# Antibody Fv variants against an XRE family transcriptional regulator

The target was an XRE family transcriptional regulator from the Terrabacteria group, or possibly one domain of it.

Target sequence (residues cited without a prefix): MKSYNEIIRELREDNDKTQKEIADYLGTTQQVYSRYEKGENEMPIRHIISLCKYYNVSSDYILGLTSKL

Starting Fv (heavy chain H:, light chain L:, each numbered sequentially): VH: QVQLVESGGGVVQPGRSLRLSCAASGFDFSVAKAHWVRQAPGKGLEWVAVIWYVNNSPSYIESVKGRFTISRDNSKNTLYLQMNSLRVEDTAVYYCALFNSLFIPRSFNWGQGTLVTVSS VL: DVVMTQSPLSLAVTLGQPASISCRSTQSLENDDGTIRLNWFQQRPGQSPRRLIYKVSNRDSGVPDRFSGSESGTDFTLKISRVEAEDVGLYYCMQTVQTPYTFGQGTKVEIK

Predicted complex (target, then binder):
Amino acid sequence: MKSYNEIIRELREDNDKTQKEIADYLGTTQQVYSRYEKGENEMPIRHIISLCKYYNVSSDYILGLTSKL
Amino acid sequence: QVQLVESGGGVVQPGRSLRLSCAASGFDFSVAKAHWVRQAPGKGLEWVAVIWYVNNSPSYIESVKGRFTISRDNSKNTLYLQMNSLRVEDTAVYYCALFNSLFIPRSFNWGQGTLVTVSS
Amino acid sequence: DVVMTQSPLSLAVTLGQPASISCRSTQSLENDDGTIRLNWFQQRPGQSPRRLIYKVSNRDSGVPDRFSGSESGTDFTLKISRVEAEDVGLYYCMQTVQTPYTFGQGTKVEIK
Repeated sequence: MKSYNEIIRELREDNDKTQKEIADYLGTTQQVYSRYEKGENEMPIRHIISLCKYYNVSSDYILGLTSKL
Repeated sequence: QVQLVESGGGVVQPGRSLRLSCAASGFDFSVAKAHWVRQAPGKGLEWVAVIWYVNNSPSYIESVKGRFTISRDNSKNTLYLQMNSLRVEDTAVYYCALFNSLFIPRSFNWGQGTLVTVSS
Repeated sequence: DVVMTQSPLSLAVTLGQPASISCRSTQSLENDDGTIRLNWFQQRPGQSPRRLIYKVSNRDSGVPDRFSGSESGTDFTLKISRVEAEDVGLYYCMQTVQTPYTFGQGTKVEIK
């Protein structure tokens, strides 16, 4: 089962976004965002909410609680 | 299993329009990155357009900008290519191709293609 | 635009022998996450294309391990370790680092 950091990486890759582009959307740096994708730092809930809006997917999907999109 | 079926191809005169459809089944299309790729008879693959599932403007090859419009209708699981002001050089088999990294099995999914012939 | 140049354009191989196809890009295909967005596609005669490899060296599901990909800078290589009859067809590299996405010209693989 995929972790949320793998899911957000795959969503970004699917949409041909750089880490910097997503970081800019979240109001953070590429280096900070990169650590979220690597699982080195836990992503704050505010950023999870922002990514749900950005990708138009549910929080259950991003958190790996469902395989439904 | 994912199935993609293109339709709407045919023979038309230069300057006319066609609308291609790609009906997707076996998966929720709303989170698919979607492409149109064409192949002129006896020639190689040429990428034509992409539409993402986020709020991005679609992108096109230069030769079709202003004439072709890629669009999606997620409620119908359908990808479209509106082709206006068709030219002889647009003659090709048009494939739709869909990808999401979470598809199982992980693969780049293609339809069978639909032939568009532009000739006078 | 990123130009992808394949060589050779045609390749005749004896069954069971290795095959190697090169692809060169006019610029880096690297994303800021360190991954390189180079794909390989196969189109068997009379069929739709299928992807073999993404991100230089990752095989798609169901792709045999005789297919492998590698890189050196902006030079990319698809290798078939032992060509089988079913490997006849056209092979394309494609970059997906930036739009417009671009294919190489294609390499026709035949059995001699």

All structures and changes in binding described here were computed, not measured.

## The light-chain loops and CDR-H2

In comparison to the starting design, the binder carrying L:Asp32→Glu and L:Thr96→His showed a large loss of predicted affinity. L:Asp32 had rested against Thr18 and Gln19 and hydrogen-bonded to the backbone of Gln19 and Lys20, while L:Thr96 had only grazed Asp16. The variant could not be placed reliably on the target. Glutamate's extra length may have suited this backbone site poorly, but the two swaps could not be separated.

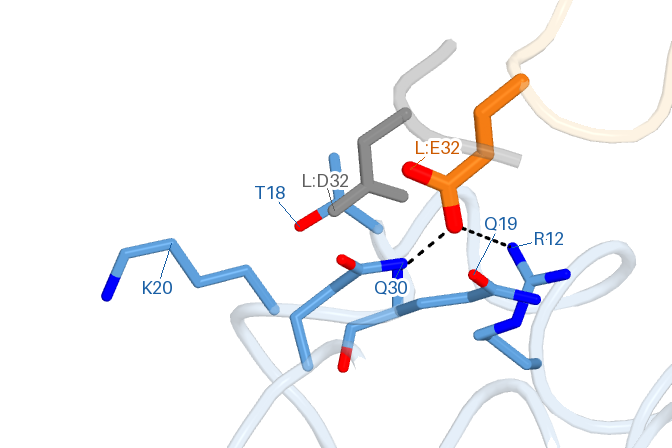
L:Asp32→Glu, with the old side chain in gray, the new one in orange, and target residues including Thr18, Gln19 and Lys20 in blue. Each close-up shows one of several predicted models, with close polar atoms joined by dashes; the text counts only contacts that most of the models share.

Swapping L:Asn31→Glu and L:Arg37→Asn sharply lowered predicted affinity. L:Asn31 had leaned on Thr18, and L:Arg37 had lain near the like-charged Arg12. No dependable model of the complex emerged. Both swaps made CDR-L1 more negative, which may have been unwelcome near the target's Glu13.

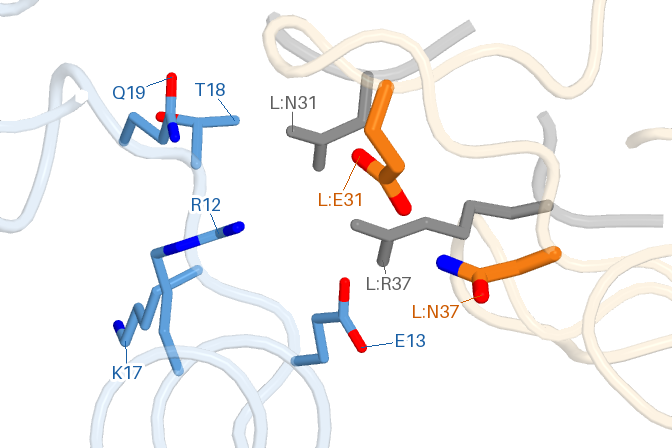
L:Asn31→Glu and L:Arg37→Asn with Arg12, Glu13 and Thr18.

With H:Tyr53→Ile and L:Asp32→Glu, predicted affinity fell far below that of the running best, still the starting design. The tyrosine had hydrogen-bonded to Asp14 and Asn15, which an isoleucine side chain cannot do. The binding mode was again uncertain, and the L:Asp32 swap could equally have been responsible.

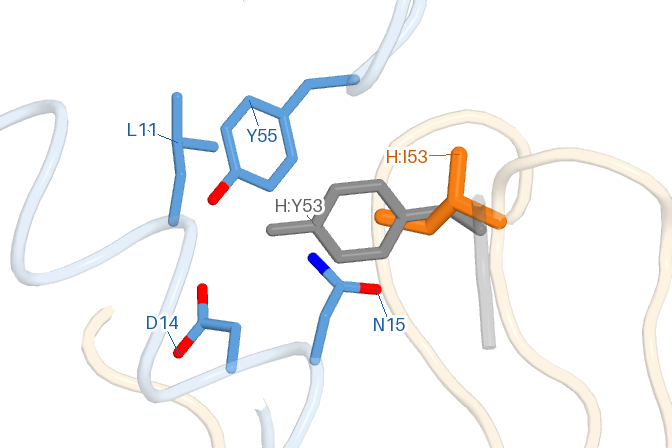
H:Tyr53→Ile with Asp14 and Asn15, the variant laid onto the earlier design's pose.

## CDR-H2 and the Asn15–Asp16 segment

The binder carrying H:Trp52→Arg and H:Asn55→Ile gained predicted affinity and became the running best. Tryptophan had hydrogen-bonded to Asp16 and the Asn15 backbone. Arginine still lay against both residues and formed a salt bridge with Asp16. H:Asn55 had made no lasting contact, whereas isoleucine nestled against Asn15, Lys17, Tyr54 and Tyr55, its backbone bonding to Asn15. Charge pairing and nonpolar burial both plausibly helped.

Elsewhere, H:Val54 reached Leu69, the L:Asp32 backbone bonded to Gln30, and L:Arg37 paired with Glu13. H:Tyr53 let go of Asn15, and L:Asn31 of Thr18.

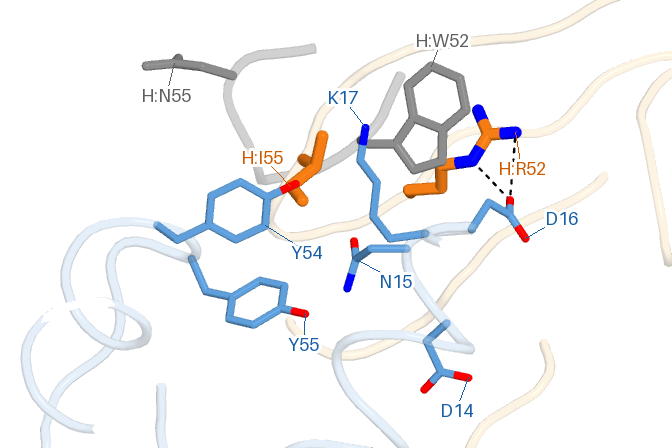
H:Trp52→Arg and H:Asn55→Ile with Asn15, Asp16, Lys17, Tyr54 and Tyr55.

Introducing H:Val54→Leu and H:Ser101→Pro left predicted affinity about unchanged, and neither was kept. Leucine retained valine's backbone bond to Asn15 and its contact with Tyr55, but exchanged Leu69 for Asn15 and Tyr54. Neither residue at H:101 engaged the target steadily. H:Phe103 picked up Ile7 and H:Arg106 met Glu10 while nearing the like-charged Lys2, but H:Tyr53 lost Asp14 and H:Ile55 lost its bond to Asn15. These shifts may have cancelled out.

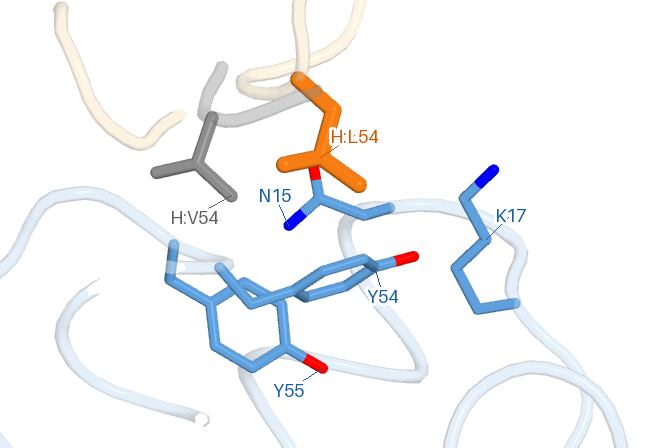
H:Val54→Leu with Asn15, Tyr54 and Tyr55, the old binder laid onto the new pose.

With H:Arg52→Leu and L:Lys55→Asn, predicted affinity dropped steeply relative to the running best. Leucine still touched Asn15 but gave up Asp16 and its salt bridge. Asparagine lost the lysine's salt bridge to Glu13, along with a potentially repulsive approach to Arg9. Stripping positive partners from the target's acidic residues was the likely cost, though each swap's share was unknown.

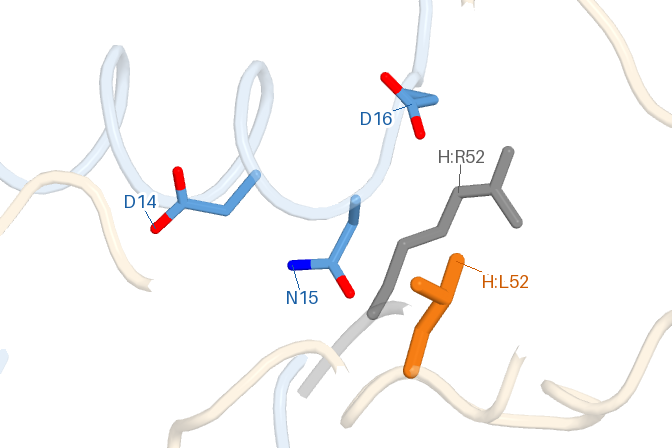
H:Arg52→Leu with Asp14, Asn15 and Asp16.

## CDR-L1 and CDR-H2 on either side of Lys17

Compared with the running best, the binder carrying L:Asp32→Asn and L:Arg37→Tyr showed a large predicted loss of affinity. Although nearly the same shape as aspartate, asparagine lost the bonds to Gln19, Lys20 and Gln30 and merely brushed Thr18 and Gln30. This suggested that the charge mattered, since a carboxylate is a strong acceptor for backbone NH groups. Tyrosine lay against Glu13 and replaced the salt bridge with a hydrogen bond. L:Thr35 gained a bond to Arg9, while L:Asp33 approached the like-charged Glu37.

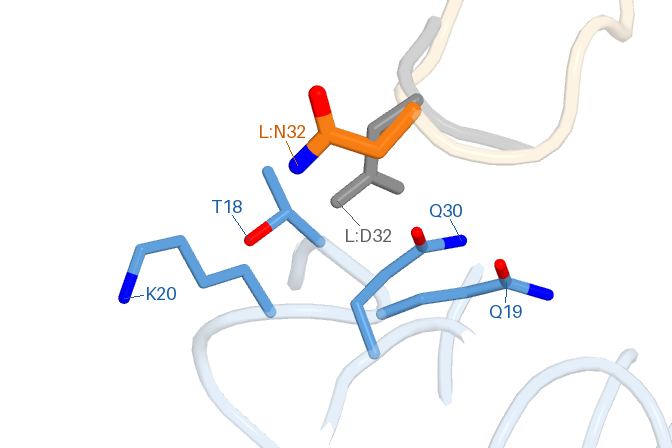
L:Asp32→Asn with Thr18, Gln19, Lys20 and Gln30.

The swaps H:Ile55→Ser and L:Asp32→Ala greatly reduced predicted affinity, leaving no trustworthy model of the complex. Serine offered little of the nonpolar surface that isoleucine had set against Tyr54 and Tyr55, and alanine had no group to bond with the Gln19–Lys20 backbone. Either loss could have undermined the interface.

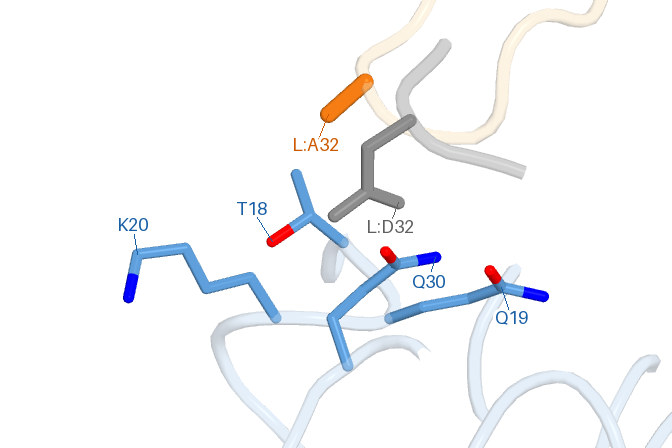
L:Asp32→Ala with Thr18, Gln19, Lys20 and Gln30.

With H:Val54→Trp and L:Asp33→His, predicted affinity fell far below the running best, and the binder's position was unresolved. Valine had fitted against Tyr55 and Leu69, where leucine had been tolerated but an indole might have been too bulky. L:Asp33 had touched Gln19 and, despite the nearby Glu13, formed a salt bridge with Arg12 that histidine could not reproduce.

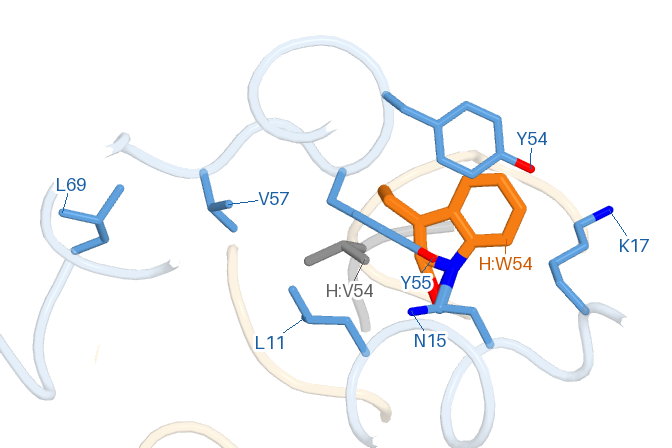
H:Val54→Trp with Asn15, Tyr54, Tyr55 and Leu69.

The binder carrying H:Tyr53→Thr and L:Asn31→Leu showed higher predicted affinity and became the running best. Tyrosine had rested on Asp14 and hydrogen-bonded to it, whereas threonine bonded to Asn15 through both side chain and backbone. L:Asn31 had only skimmed Arg12, and leucine made no persistent contact. The contacts pointed toward threonine, which is branched like the isoleucine tried earlier but carries a hydroxyl. Its effect was not isolated, however.

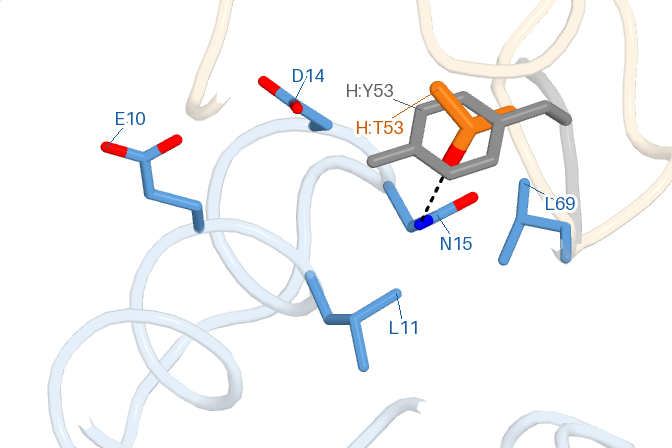
H:Tyr53→Thr with Leu11, Asp14 and Asn15.

## CDR-H3 and the light-chain loops

Adding H:Leu102→Ile and L:Val97→Ile raised predicted affinity, and both were carried forward. H:Ile102 stayed against Glu10, as leucine had, and added a backbone hydrogen bond to Lys2. Branching closer to the main chain may have helped position the loop. Neither residue at L:97 made steady contact, so any contribution there was probably indirect.

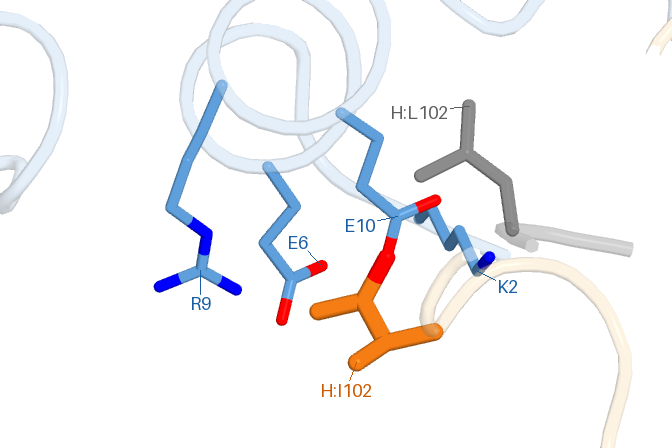
H:Leu102→Ile with Lys2, Glu6, Arg9 and Glu10, the old binder laid onto the new pose.

With H:Ile104→Leu and L:Asp32→Glu, predicted affinity decreased markedly relative to the running best. The heavy-chain swap removed only a glancing contact with Lys2. Glutamate kept the bonds to the Gln19–Lys20 backbone, but lost Thr18 and lay against Gln30 without bonding to it. L:Asp33 no longer rested on Arg12 and Gln19, and L:Arg37 moved away from Arg12. The longer side chain may have reached the same site only by displacing its loop.

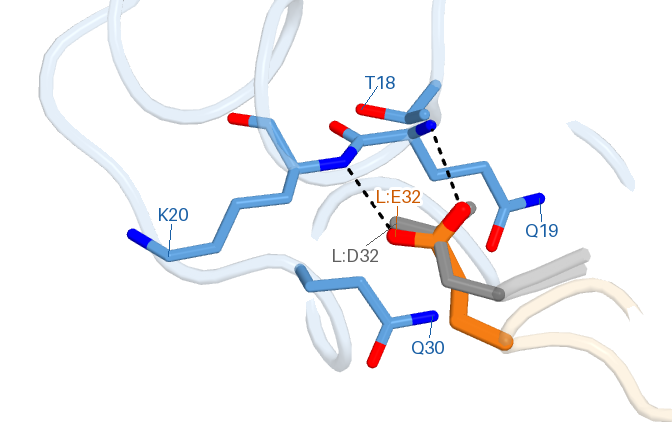
L:Asp32→Glu with Thr18, Gln19, Lys20 and Gln30.

Against the running best, the binder carrying H:Ile102→Pro and L:Asp32→Gly showed a severe loss of predicted affinity. Proline preserved the contacts with Lys2 and Glu10, but glycine lost the aspartate's hydrogen bonds and scarcely reached Gln19 and Gln30. L:Leu31 and L:Arg37 settled against Glu13, while L:Asp33 slipped off Arg12, H:Val54 off Leu69 and H:Ile55 off Lys17. The missing carboxylate was the likelier cause.

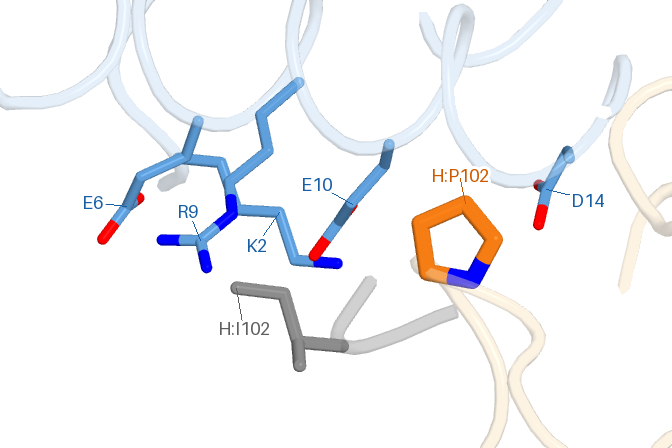
H:Ile102→Pro with Lys2, Glu10 and Asp14.

Combining H:Phe103→Pro with L:Asp32→Gly also cut predicted affinity heavily, and no convincing arrangement on the target was found. Beyond the loss of the L:Asp32 side chain, proline removed the ring that had lain on Ile7 and may have constrained CDR-H3.

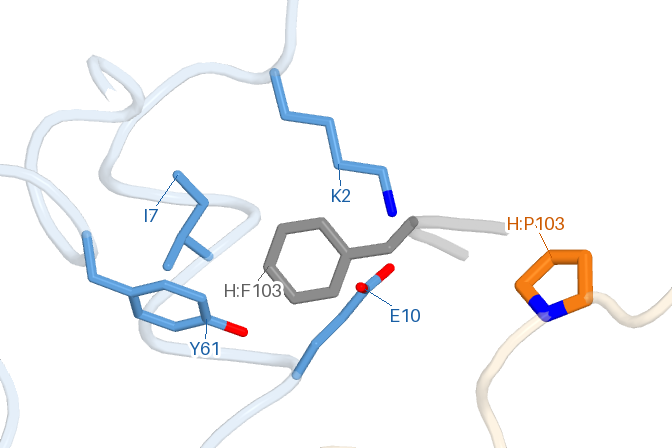
H:Phe103→Pro with Ile7, Glu10 and Tyr61, the variant laid onto the earlier design's pose.

With H:Ser101→Thr and H:Phe103→Ile, predicted affinity roughly matched the running best, which was retained. Serine had lightly touched Lys2, Glu10 and Asp14, and threonine just reached Glu13. Isoleucine lost the contact with Ile7, suggesting that this contact was dispensable.

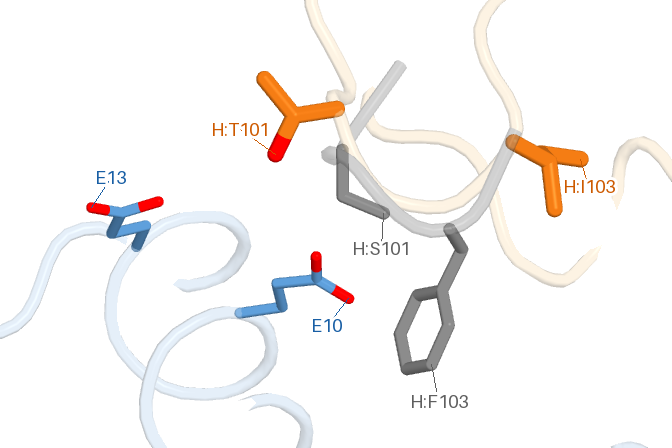
H:Phe103→Ile and H:Ser101→Thr with Glu10 and Glu13, the old binder laid onto the new pose.

## The heavy-chain loops

In comparison to the running best, the binder carrying H:Ile55→Gln and H:Asn100→Gly lost predicted affinity. Glutamine held on to Tyr54 but not to Asn15, Lys17 or Tyr55. Neither residue at H:100 contacted the target consistently. As with serine earlier, a polar side chain appeared to suit H:55 poorly, although glycine could also have loosened CDR-H3.

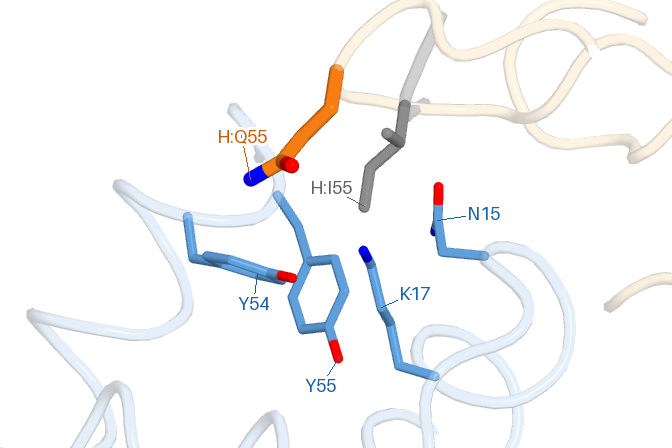
H:Ile55→Gln with Asn15, Lys17, Tyr54 and Tyr55.

The pair H:Ser101→Lys and H:Ile102→Phe kept predicted affinity about level and was not adopted. Lysine turned serine's faint contacts into a salt bridge with Asp14, while phenylalanine forfeited isoleucine's contacts with Lys2 and Glu10. One change may have offset the other.

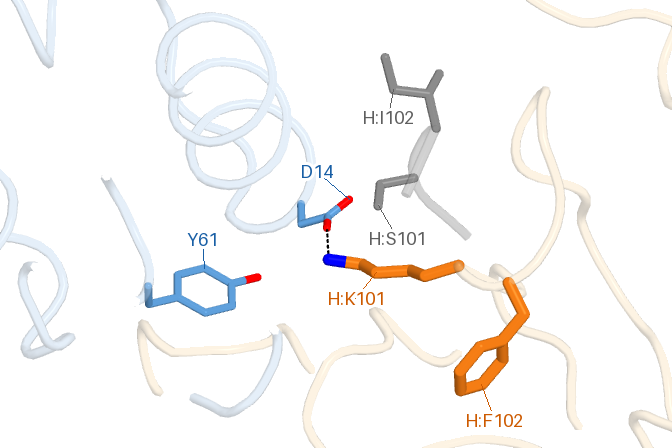
H:Ile102→Phe and H:Ser101→Lys with Asp14 and Tyr61, the old binder laid onto the new pose.

With H:Ser57→Asp and H:Ile104→Ser, predicted affinity increased relative to the running best, and both swaps were kept. H:57 had no steady contact before or after, H:104 lost its slight touch on Lys2, and H:Arg106 came near the like-charged Lys2. These contacts did not explain the gain.

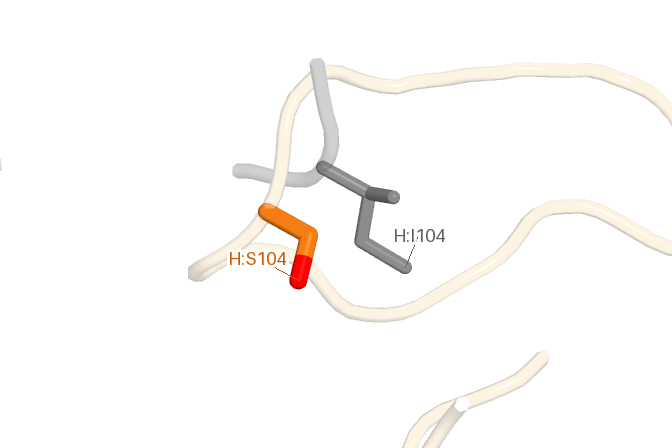
H:Ile104→Ser, with no target residue close enough to be drawn.

## The interface as a whole

This last variant was the best overall, with a confidently modelled interface and much higher predicted affinity than the starting design. It carried H:Trp52→Arg, H:Tyr53→Thr, H:Asn55→Ile, H:Ser57→Asp, H:Leu102→Ile, H:Ile104→Ser, L:Asn31→Leu and L:Val97→Ile.

Final Fv: VH: QVQLVESGGGVVQPGRSLRLSCAASGFDFSVAKAHWVRQAPGKGLEWVAVIRTVINDPSYIESVKGRFTISRDNSKNTLYLQMNSLRVEDTAVYYCALFNSIFSPRSFNWGQGTLVTVSS VL: DVVMTQSPLSLAVTLGQPASISCRSTQSLELDDGTIRLNWFQQRPGQSPRRLIYKVSNRDSGVPDRFSGSESGTDFTLKISRVEAEDVGLYYCMQTIQTPYTFGQGTKVEIK

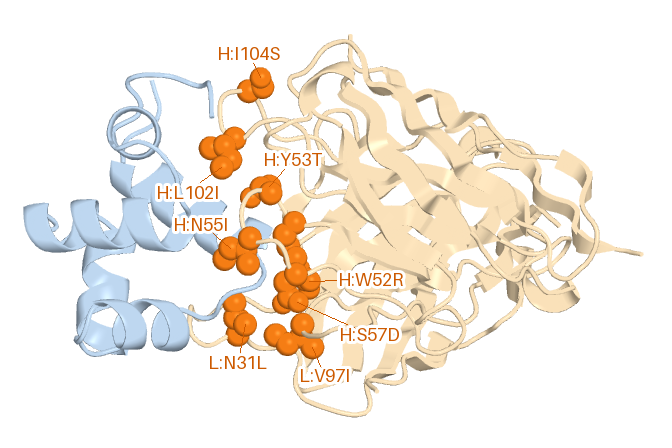
The whole final complex, with the target in pale blue, the binder in pale orange, and side chains that differ from the start as orange spheres.

Because swaps came in pairs, preferences at single positions remained inferences. The predictions favored positive partners for the target's acidic Glu10–Asp16 stretch: H:Arg52 and H:Lys33 at Asp16, L:Arg37 and L:Lys55 at Glu13, and, in the final model, H:Arg106 at Glu10 and Asp14. They also favored a small hydroxyl side chain at H:53 for Asn15, and medium-sized aliphatic residues at H:54 and H:55 for the patch formed by Tyr54, Tyr55 and Leu69. CDR-H3 was more permissive, with isoleucine preferred at H:102 beside Lys2 and Glu10.

In CDR-L1, the predictions favored aspartate at L:33 opposite Arg12 and, most consistently, at L:32 against the Gln19–Lys20 backbone. Every variant that lengthened, neutralized or trimmed L:Asp32 was predicted to bind far more weakly. The other changes to avoid were removal of the positive charges facing Glu13 and Asp16, a polar residue at H:55 and, less certainly, a bulky aromatic at H:54.